# Editing a nanobody against the toxin RelE

The target is the addiction module toxin RelE from the Patescibacteria group.

Target sequence: MKKVVILDPQADKEFCKLEDDVQDEFLSLIKMLTENGKLEYPDGKKIDKQLFEARVKIKNIYRGFYAYIRNNQIVILHLFQKKTQKTPLRNLKLAHKRLKIYE

Starting nanobody, numbered sequentially along the chain: QVQLVESGGGLVQPGGSLRLSCAASGFIFSDTLMTWVRQAPGKGPEWIAVISNRGRTARTDSTKGRFTISRDNAKNTLYLQMTSLKPEDTALYYCAKGANLRLDPKYRGPGTQVTVSS

Predicted complex (target, then binder):
């Protein structure tokens, strides 16, 4: 089921800092979200009640937090490089803070 | 203030081609992800294609490869090359700053009408 995918303005800025090949991979995932309305594991993963994680690995590990919001939309909230095996709490808090704009 | 102005629409016969342009100002165009969206009468907005600040692209499968997004950062201009046009392509085509399908008019232009009819 198709969904409308938007990027939070701050996530847009984060996207624009990514290298070419990382941008290509995230655009492929955004297309899948748009066309299918979801990402299947391992490309996507549910993180909590509201947040999902888009997953990219090219040399380094990258993640994109997204959520389903009203009007058949998905918002991409935060894109970041995962530099350790555990996602720092600050990234989760930031995504939740940004999500409040859409609730 | 973001300003986007689409042009290049019009009446065209099936099988024809059009090139849409979007002139951008009020933001750093070369640092910005840009999107084409269309809306047919009585339908919701449909994402067409997106292009990143670095020229990376994705496009909807629904147009079956007939439409190509591009940009010229020196001219602050976004393009949509449309070929093999069909009546179902009839719609108002919008240029949008950032994520596709923004509902806020502050981040999209007024649109350019494309009508495909005999």
């Amino acid at each position: 089921m198709k969904k409308v995918v938007i990027l939070d303005p701050q996530a847009d800025k984060e996207f624009c800092k990514l290298e070419d090949d990382v941008q290509d991979e995230f655009l492929s995932l955004i297309k899948m979200l748009t066309e299918n309305g979801k990402l299947e594991y391992p490309d996507g993963k549910k993180i909590d009640k509201q947040l999902f994680e888009a997953r990219v690995k090219i040399k380094n590990i990258y993640r994109g937090f997204y959520a389903y919001i009203r009007n058949n939309q998905i918002v991409i909230l935060h894109l970041f490089q995962k530099k350790t095996q555990k996602t720092p709490l600050r990234n989760l808090k930031l995504a939740h803070k940004r999500l409040k704009i859409y609730e | 203030q973001v300003q986007l102005v689409e042009s290049g629409g019009g009446l065209v016969q099936p099988g024809g081609s059009l090139r849409l342009s979007c002139a951008a100002s009020g933001f750093i165009f070369s640092d910005t992800l840009m999107t084409w969206v269309r809306q047919a009468p009585g339908k919701g907005p449909e994402w067409i294609a997106v292009i990143s600040n670095r020229g990376r692209t994705a496009r909807t499968d629904s147009t079956k490869g007939r439409f190509t997004i591009s940009r010229d950062n020196a001219k602050n201009t976004l393009y949509l090359q449309m070929t093999s046009l069909k009546p179902e392509d009839t719609a108002l085509y919008y240029c949008a700053k950032g994520a596709n399908l923004r509902l806020d008019p502050k981040y999209r232009g007024p649109g350019t009408q494309v009508t495909v009819s005999s």

All structures here are computer models, and the effects on binding are predicted from them rather than measured.

## 1. D31M and S52H

With D31M and S52H, the nanobody is expected to be a much weaker binder. Originally, D31 in CDR1 only grazes target C16, while S52 in CDR2 hydrogen-bonds to target Q23. The variant cannot be placed reliably. Histidine may crowd the serine's site, but the two effects cannot be separated. The start remains the working design.

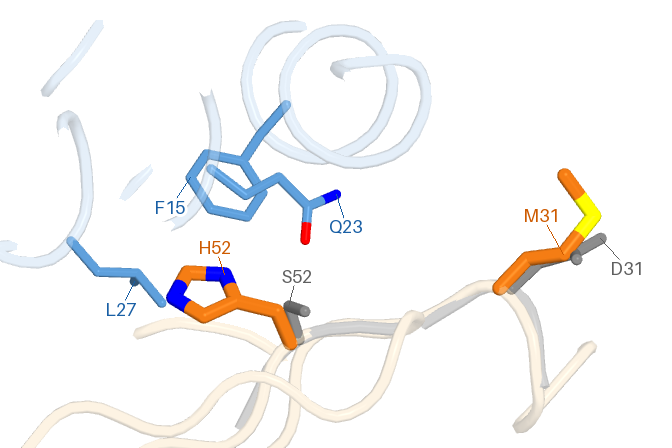
D31M and S52H overlaid on the earlier pose near target F15, Q23 and L27, with old side chains gray, new ones orange and target residues blue. These views use one predicted model apiece and draw its polar contacts as dashes; only those that persist from model to model count as bonds in the text.

## 2. A99M

A99M, in CDR3, is expected to make a much stronger binder. Alanine touches only target L7. Methionine keeps that contact, reaches target I30 and adds a backbone-to-backbone hydrogen bond with L7. Its long, flexible, nonpolar side chain probably fills hydrophobic space that alanine leaves empty. This variant becomes the working design.

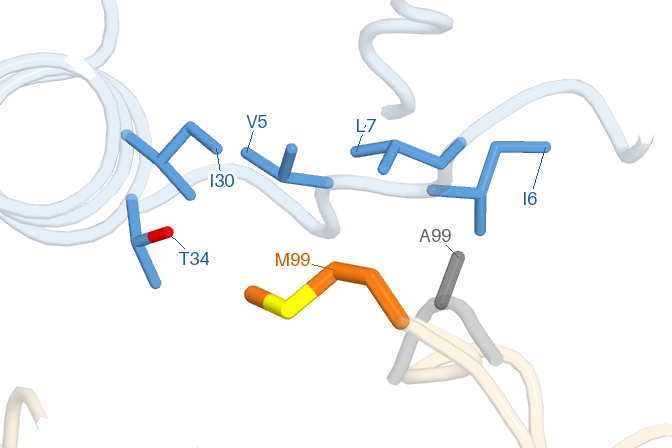
A99M beside target V5, L7 and I30.

## 3. N53L and R56N

The CDR2 edits N53L and R56N give what is expected to be a much weaker binder. In the working design, N53 hydrogen-bonds to target Q23 and the backbone of target C16, while R56 forms salt bridges with target D20 and D24. No dependable pose emerges for the variant, plausibly because leucine's side chain cannot hydrogen-bond and asparagine has no positive charge.

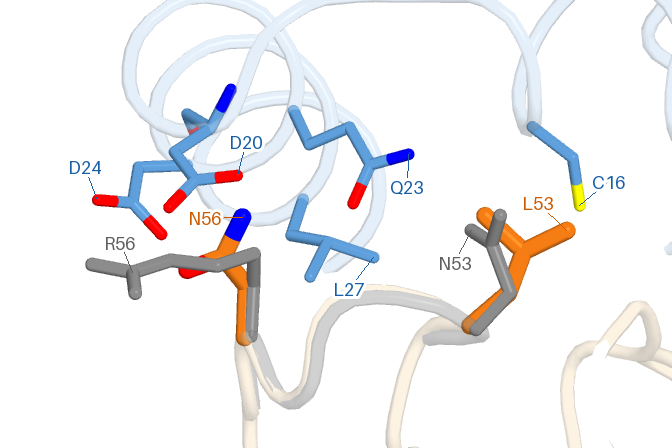
N53L and R56N overlaid on the earlier pose near target C16, D20, Q23 and D24.

## 4. S52R and N53Y

A much weaker binder is also expected from S52R with N53Y. Both original residues hydrogen-bond to target Q23. The variant docks differently, with R52 forming salt bridges to target E25 and D43, and Y53 lying against target I58. The larger side chains may not fit the original site, and the new contacts apparently do not compensate.

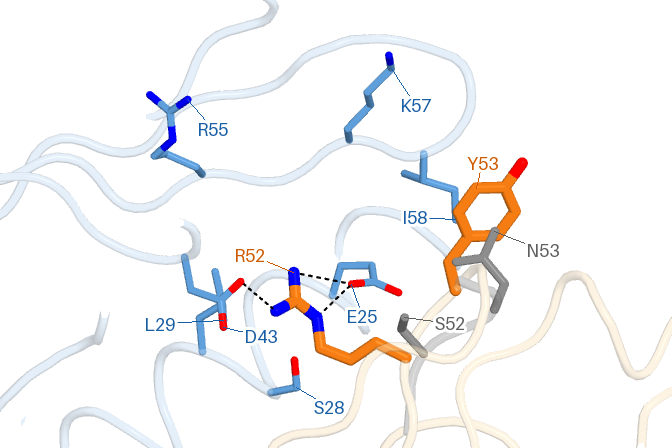
S52R and N53Y near target E25, D43 and I58, with the old binder overlaid on the new pose.

## 5. S52L

On its own, S52L is expected to yield a much weaker binder. Leucine rests against target F15, Q23 and L27 but gives up serine's hydrogen bond to Q23. Nearby, binder R54 loses a salt bridge to target E19, and binder R54 and R56 both lose contact with Q23. Extra bulk here seems to disturb the neighboring polar contacts.

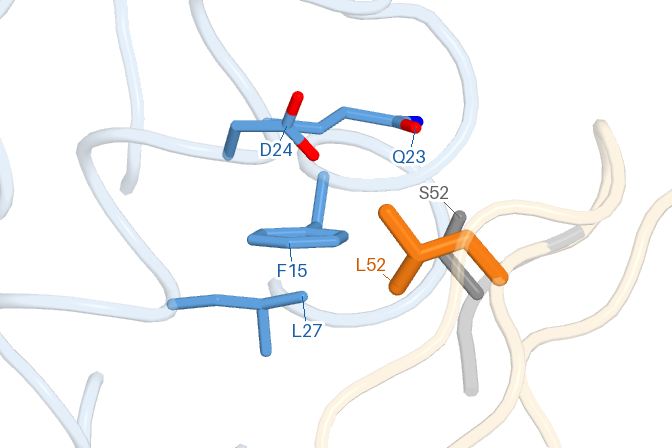
S52L among target F15, Q23 and L27.

## 6. L33N

The CDR1 variant L33N is expected to be a much weaker binder. Leucine sits against the ring of target F15, and with asparagine there is no trustworthy pose. Replacing a nonpolar contact with a polar amide may be the cause.

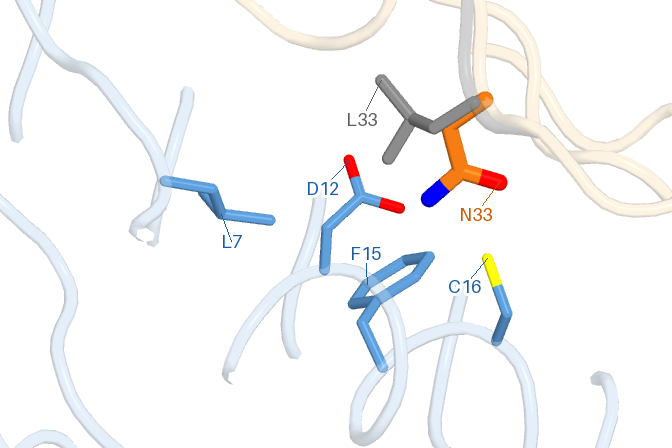
L33N overlaid on the earlier pose near target D12, F15 and C16.

## 7. M99K

M99K is expected to produce a weaker binder. Lysine keeps methionine's contacts with target L7 and I30 and adds hydrogen bonds to target V5 and D12, though binder A58 loses touch with target L27. The cost of placing a charge in hydrophobic surroundings may outweigh the added bonds.

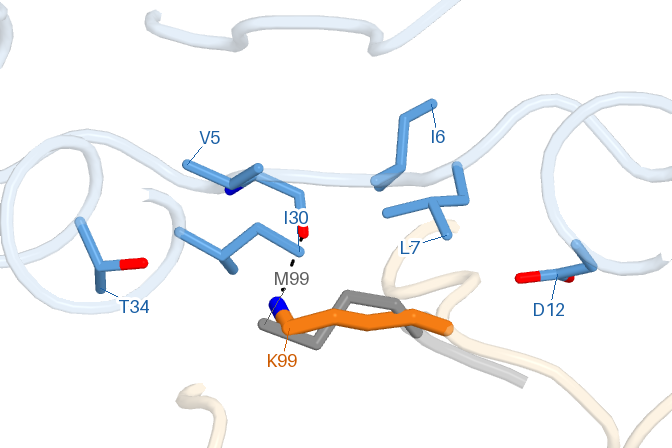
M99K beside target V5, L7, D12 and I30.

## 8. M99D

With M99D, the expectation is a much weaker binder. Methionine lies against target L7 and I30, whereas the aspartate variant finds no convincing placement. Aspartate is charged and lacks the long hydrocarbon stem that probably lets lysine partly imitate methionine. The working design keeps M99.

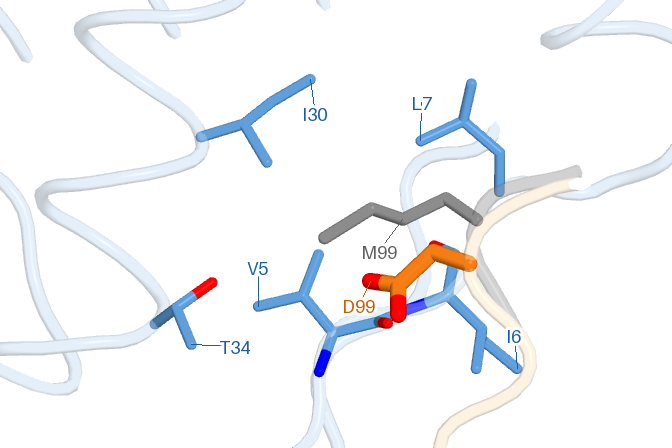
M99D overlaid on the earlier pose near target L7 and I30.

## 9. L33H and T57I

Together, L33H and T57I are expected to make a weaker binder. Histidine retains leucine's contact with target F15, touches target C16 and hydrogen-bonds to target D12. Binder position 57, in CDR2, only brushes target L27 with either residue. Binder R54 loses its salt bridge to target E19, but binder M99 gains packing, so the contacts do not clearly explain the decline.

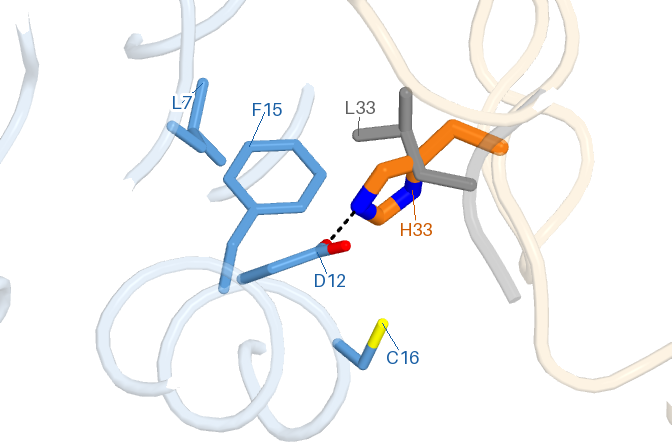
L33H beside target D12, F15 and C16.

## 10. S52D and R56K

The variant carrying S52D and R56K is expected to be a much weaker binder. It alters both the serine bonded to target Q23 and the arginine paired with target D20 and D24, and its pose is uncertain. Aspartate may be repelled by this acidic patch, and lysine may span the two carboxylates less well than arginine.

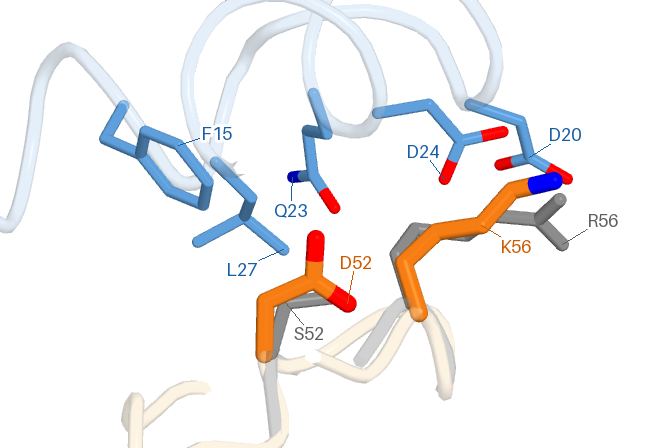
S52D and R56K overlaid on the earlier pose near target D20, Q23 and D24.

## 11. R56F and R102K

A weaker binder is expected from R56F with R102K. Phenylalanine still lies against target D20 and D24 but cannot form arginine's salt bridges. In CDR3, K102 settles against target Q73, which R102 only skims. The lost charge pairing is the likelier cause, although neither edit is tested alone.

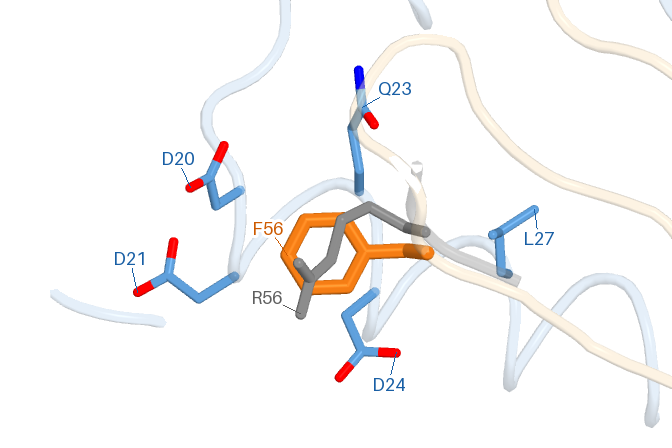
R56F beside target D20, Q23 and D24.

## 12. L33F and R56G

Combining L33F with R56G is expected to give a much weaker binder. The nanobody shifts to another pose, where F33 meets target E25, S28, L29 and M32 instead of F15, and G56 makes only glancing contact. Losing the salt bridges to target D20 and D24 while adding bulk in CDR1 may undermine the original arrangement.

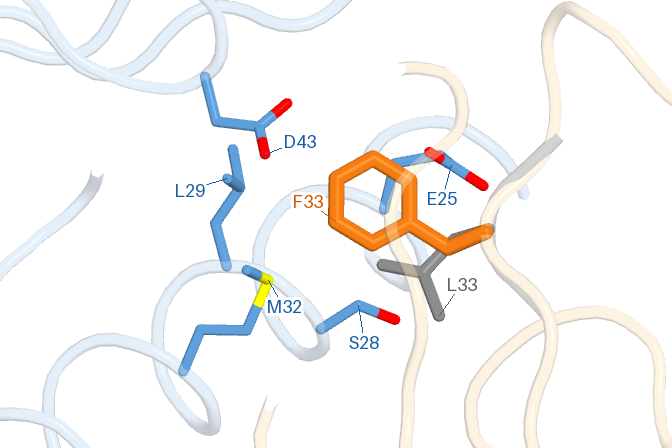
L33F near target E25, S28, L29 and M32, with the old binder overlaid on the new pose.

## 13. L33I

L33I is expected to result in a weaker binder. Isoleucine keeps leucine's contact with target F15 and also touches target D12 and C16. These contacts do not account for the outcome, though branching closer to the backbone might fit less comfortably.

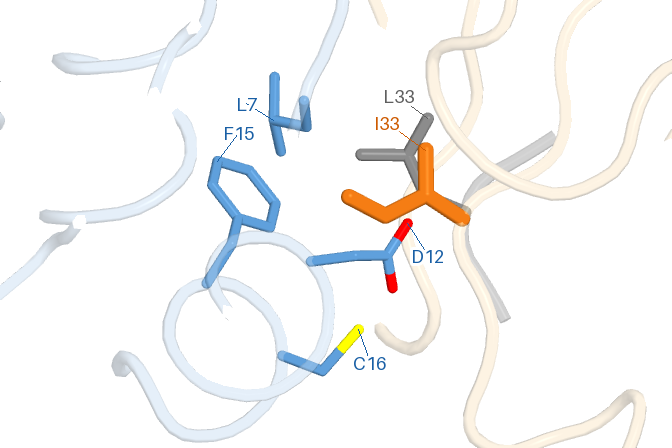
L33I beside target D12, F15 and C16.

## 14. S52W

The S52W variant is expected to be a much weaker binder. Serine fits against target F15 while bonding to target Q23, and with tryptophan no reliable complex emerges. As with leucine, the likely problem is too much bulk in a tight space.

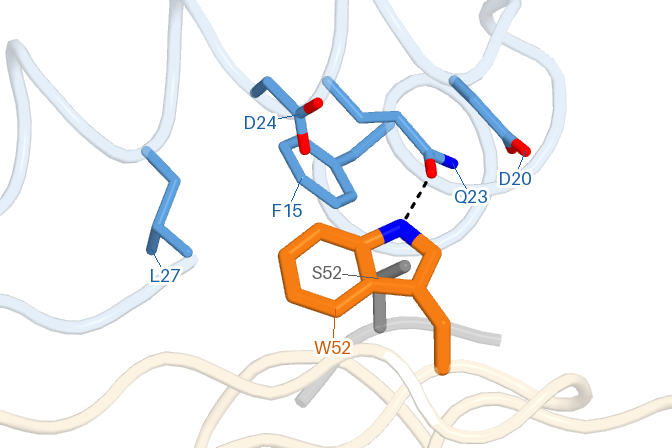
S52W near target F15, Q23 and L27.

## 15. N53F

For N53F, a much weaker binder is expected. A phenyl ring cannot reproduce asparagine's hydrogen bonds to target Q23 and the C16 backbone, and the variant has no well-defined pose. This single edit suggests that the small amide matters, consistent with the paired variants that put leucine or tyrosine here.

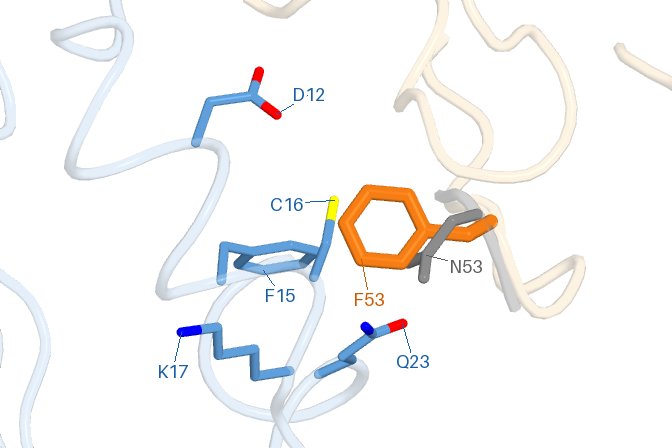
N53F overlaid on the earlier pose near target F15, C16 and Q23.

## 16. L33N and A58M

With L33N and A58M, the nanobody is expected to be a stronger binder. N33 exchanges contact with target F15 for a hydrogen bond to target D12. In CDR2, M58 keeps alanine's contact with target L27 and extends to target K31. Binder M99 shifts from target I30 to F15, while the binder's framework residue W47 picks up I30.

Variant 6 differs from this one only in lacking A58M, so methionine makes the difference when N33 is present, perhaps by adding nonpolar packing. How A58M would fare alongside L33 is untested. Both edits enter the working design.

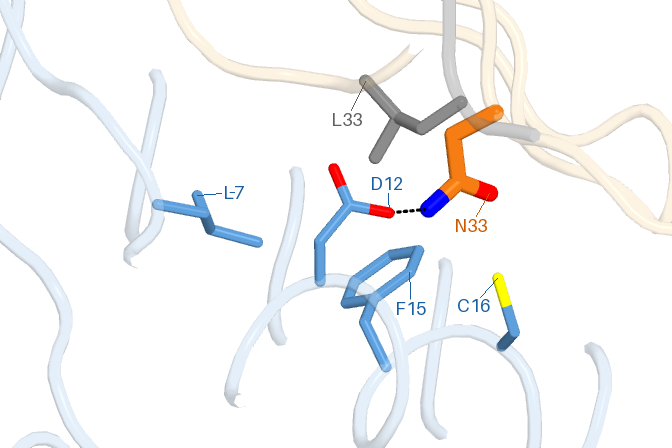
L33N beside target D12, F15 and C16.

## 17. M99Y

Relative to the new working design, M99Y is expected to be a weaker binder. Tyrosine touches target V5, L7 and I30 but loses methionine's contact with target F15 and its backbone hydrogen bond with L7. Binder W47 and D61 also lose contact with target I30 and E35, respectively. The rigid ring may adapt less well than methionine, and M99 stays.

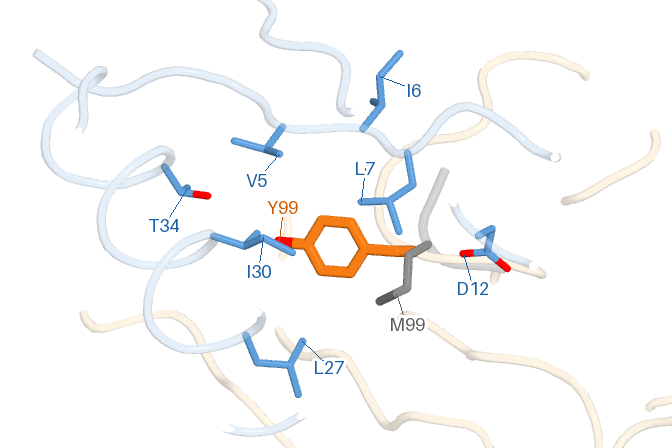
M99Y among target V5, L7, D12 and I30.

## What the predictions favor

The best design overall is variant 16, which carries L33N, A58M and A99M and is expected to be a much stronger binder than the start.

Final sequence: QVQLVESGGGLVQPGGSLRLSCAASGFIFSDTNMTWVRQAPGKGPEWIAVISNRGRTMRTDSTKGRFTISRDNAKNTLYLQMTSLKPEDTALYYCAKGMNLRLDPKYRGPGTQVTVSS

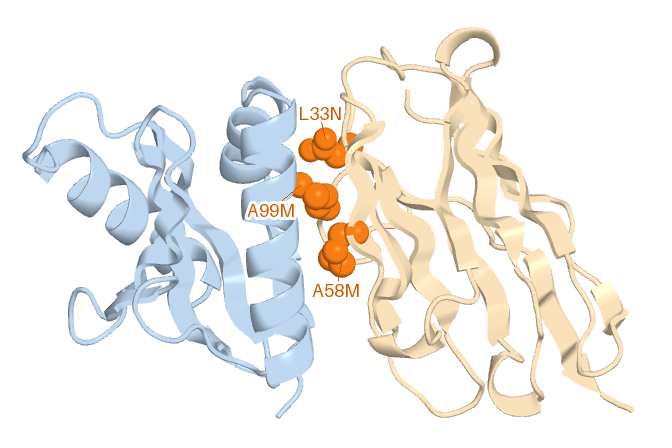
The final complex, with the target pale blue, the binder pale orange and the side chains changed by L33N, A58M and A99M as orange spheres.

Against the target's polar patch, the predictions favor a small serine at binder position 52 and asparagine at 53, both hydrogen-bonded to target Q23. Arginine at 56 pairs with target D20 and D24. Binder R54 also pairs with D20, and framework W47 and D61 contact target I30 and K31, although no variant tests these three positions.

Against the more hydrophobic surface, the predictions favor flexible, nonpolar side chains: methionine at binder position 99 for target L7 and F15, and methionine at 58 for target L27 and K31. Position 33 depends on context, with leucine preferred alongside A58 and asparagine succeeding only alongside M58.

The predictions argue against bulk at binder positions 52 and 53, a charge or a tyrosine ring at 99 and, on the evidence of paired edits, replacing R56. Extra contacts alone do not reliably signal a stronger predicted binder.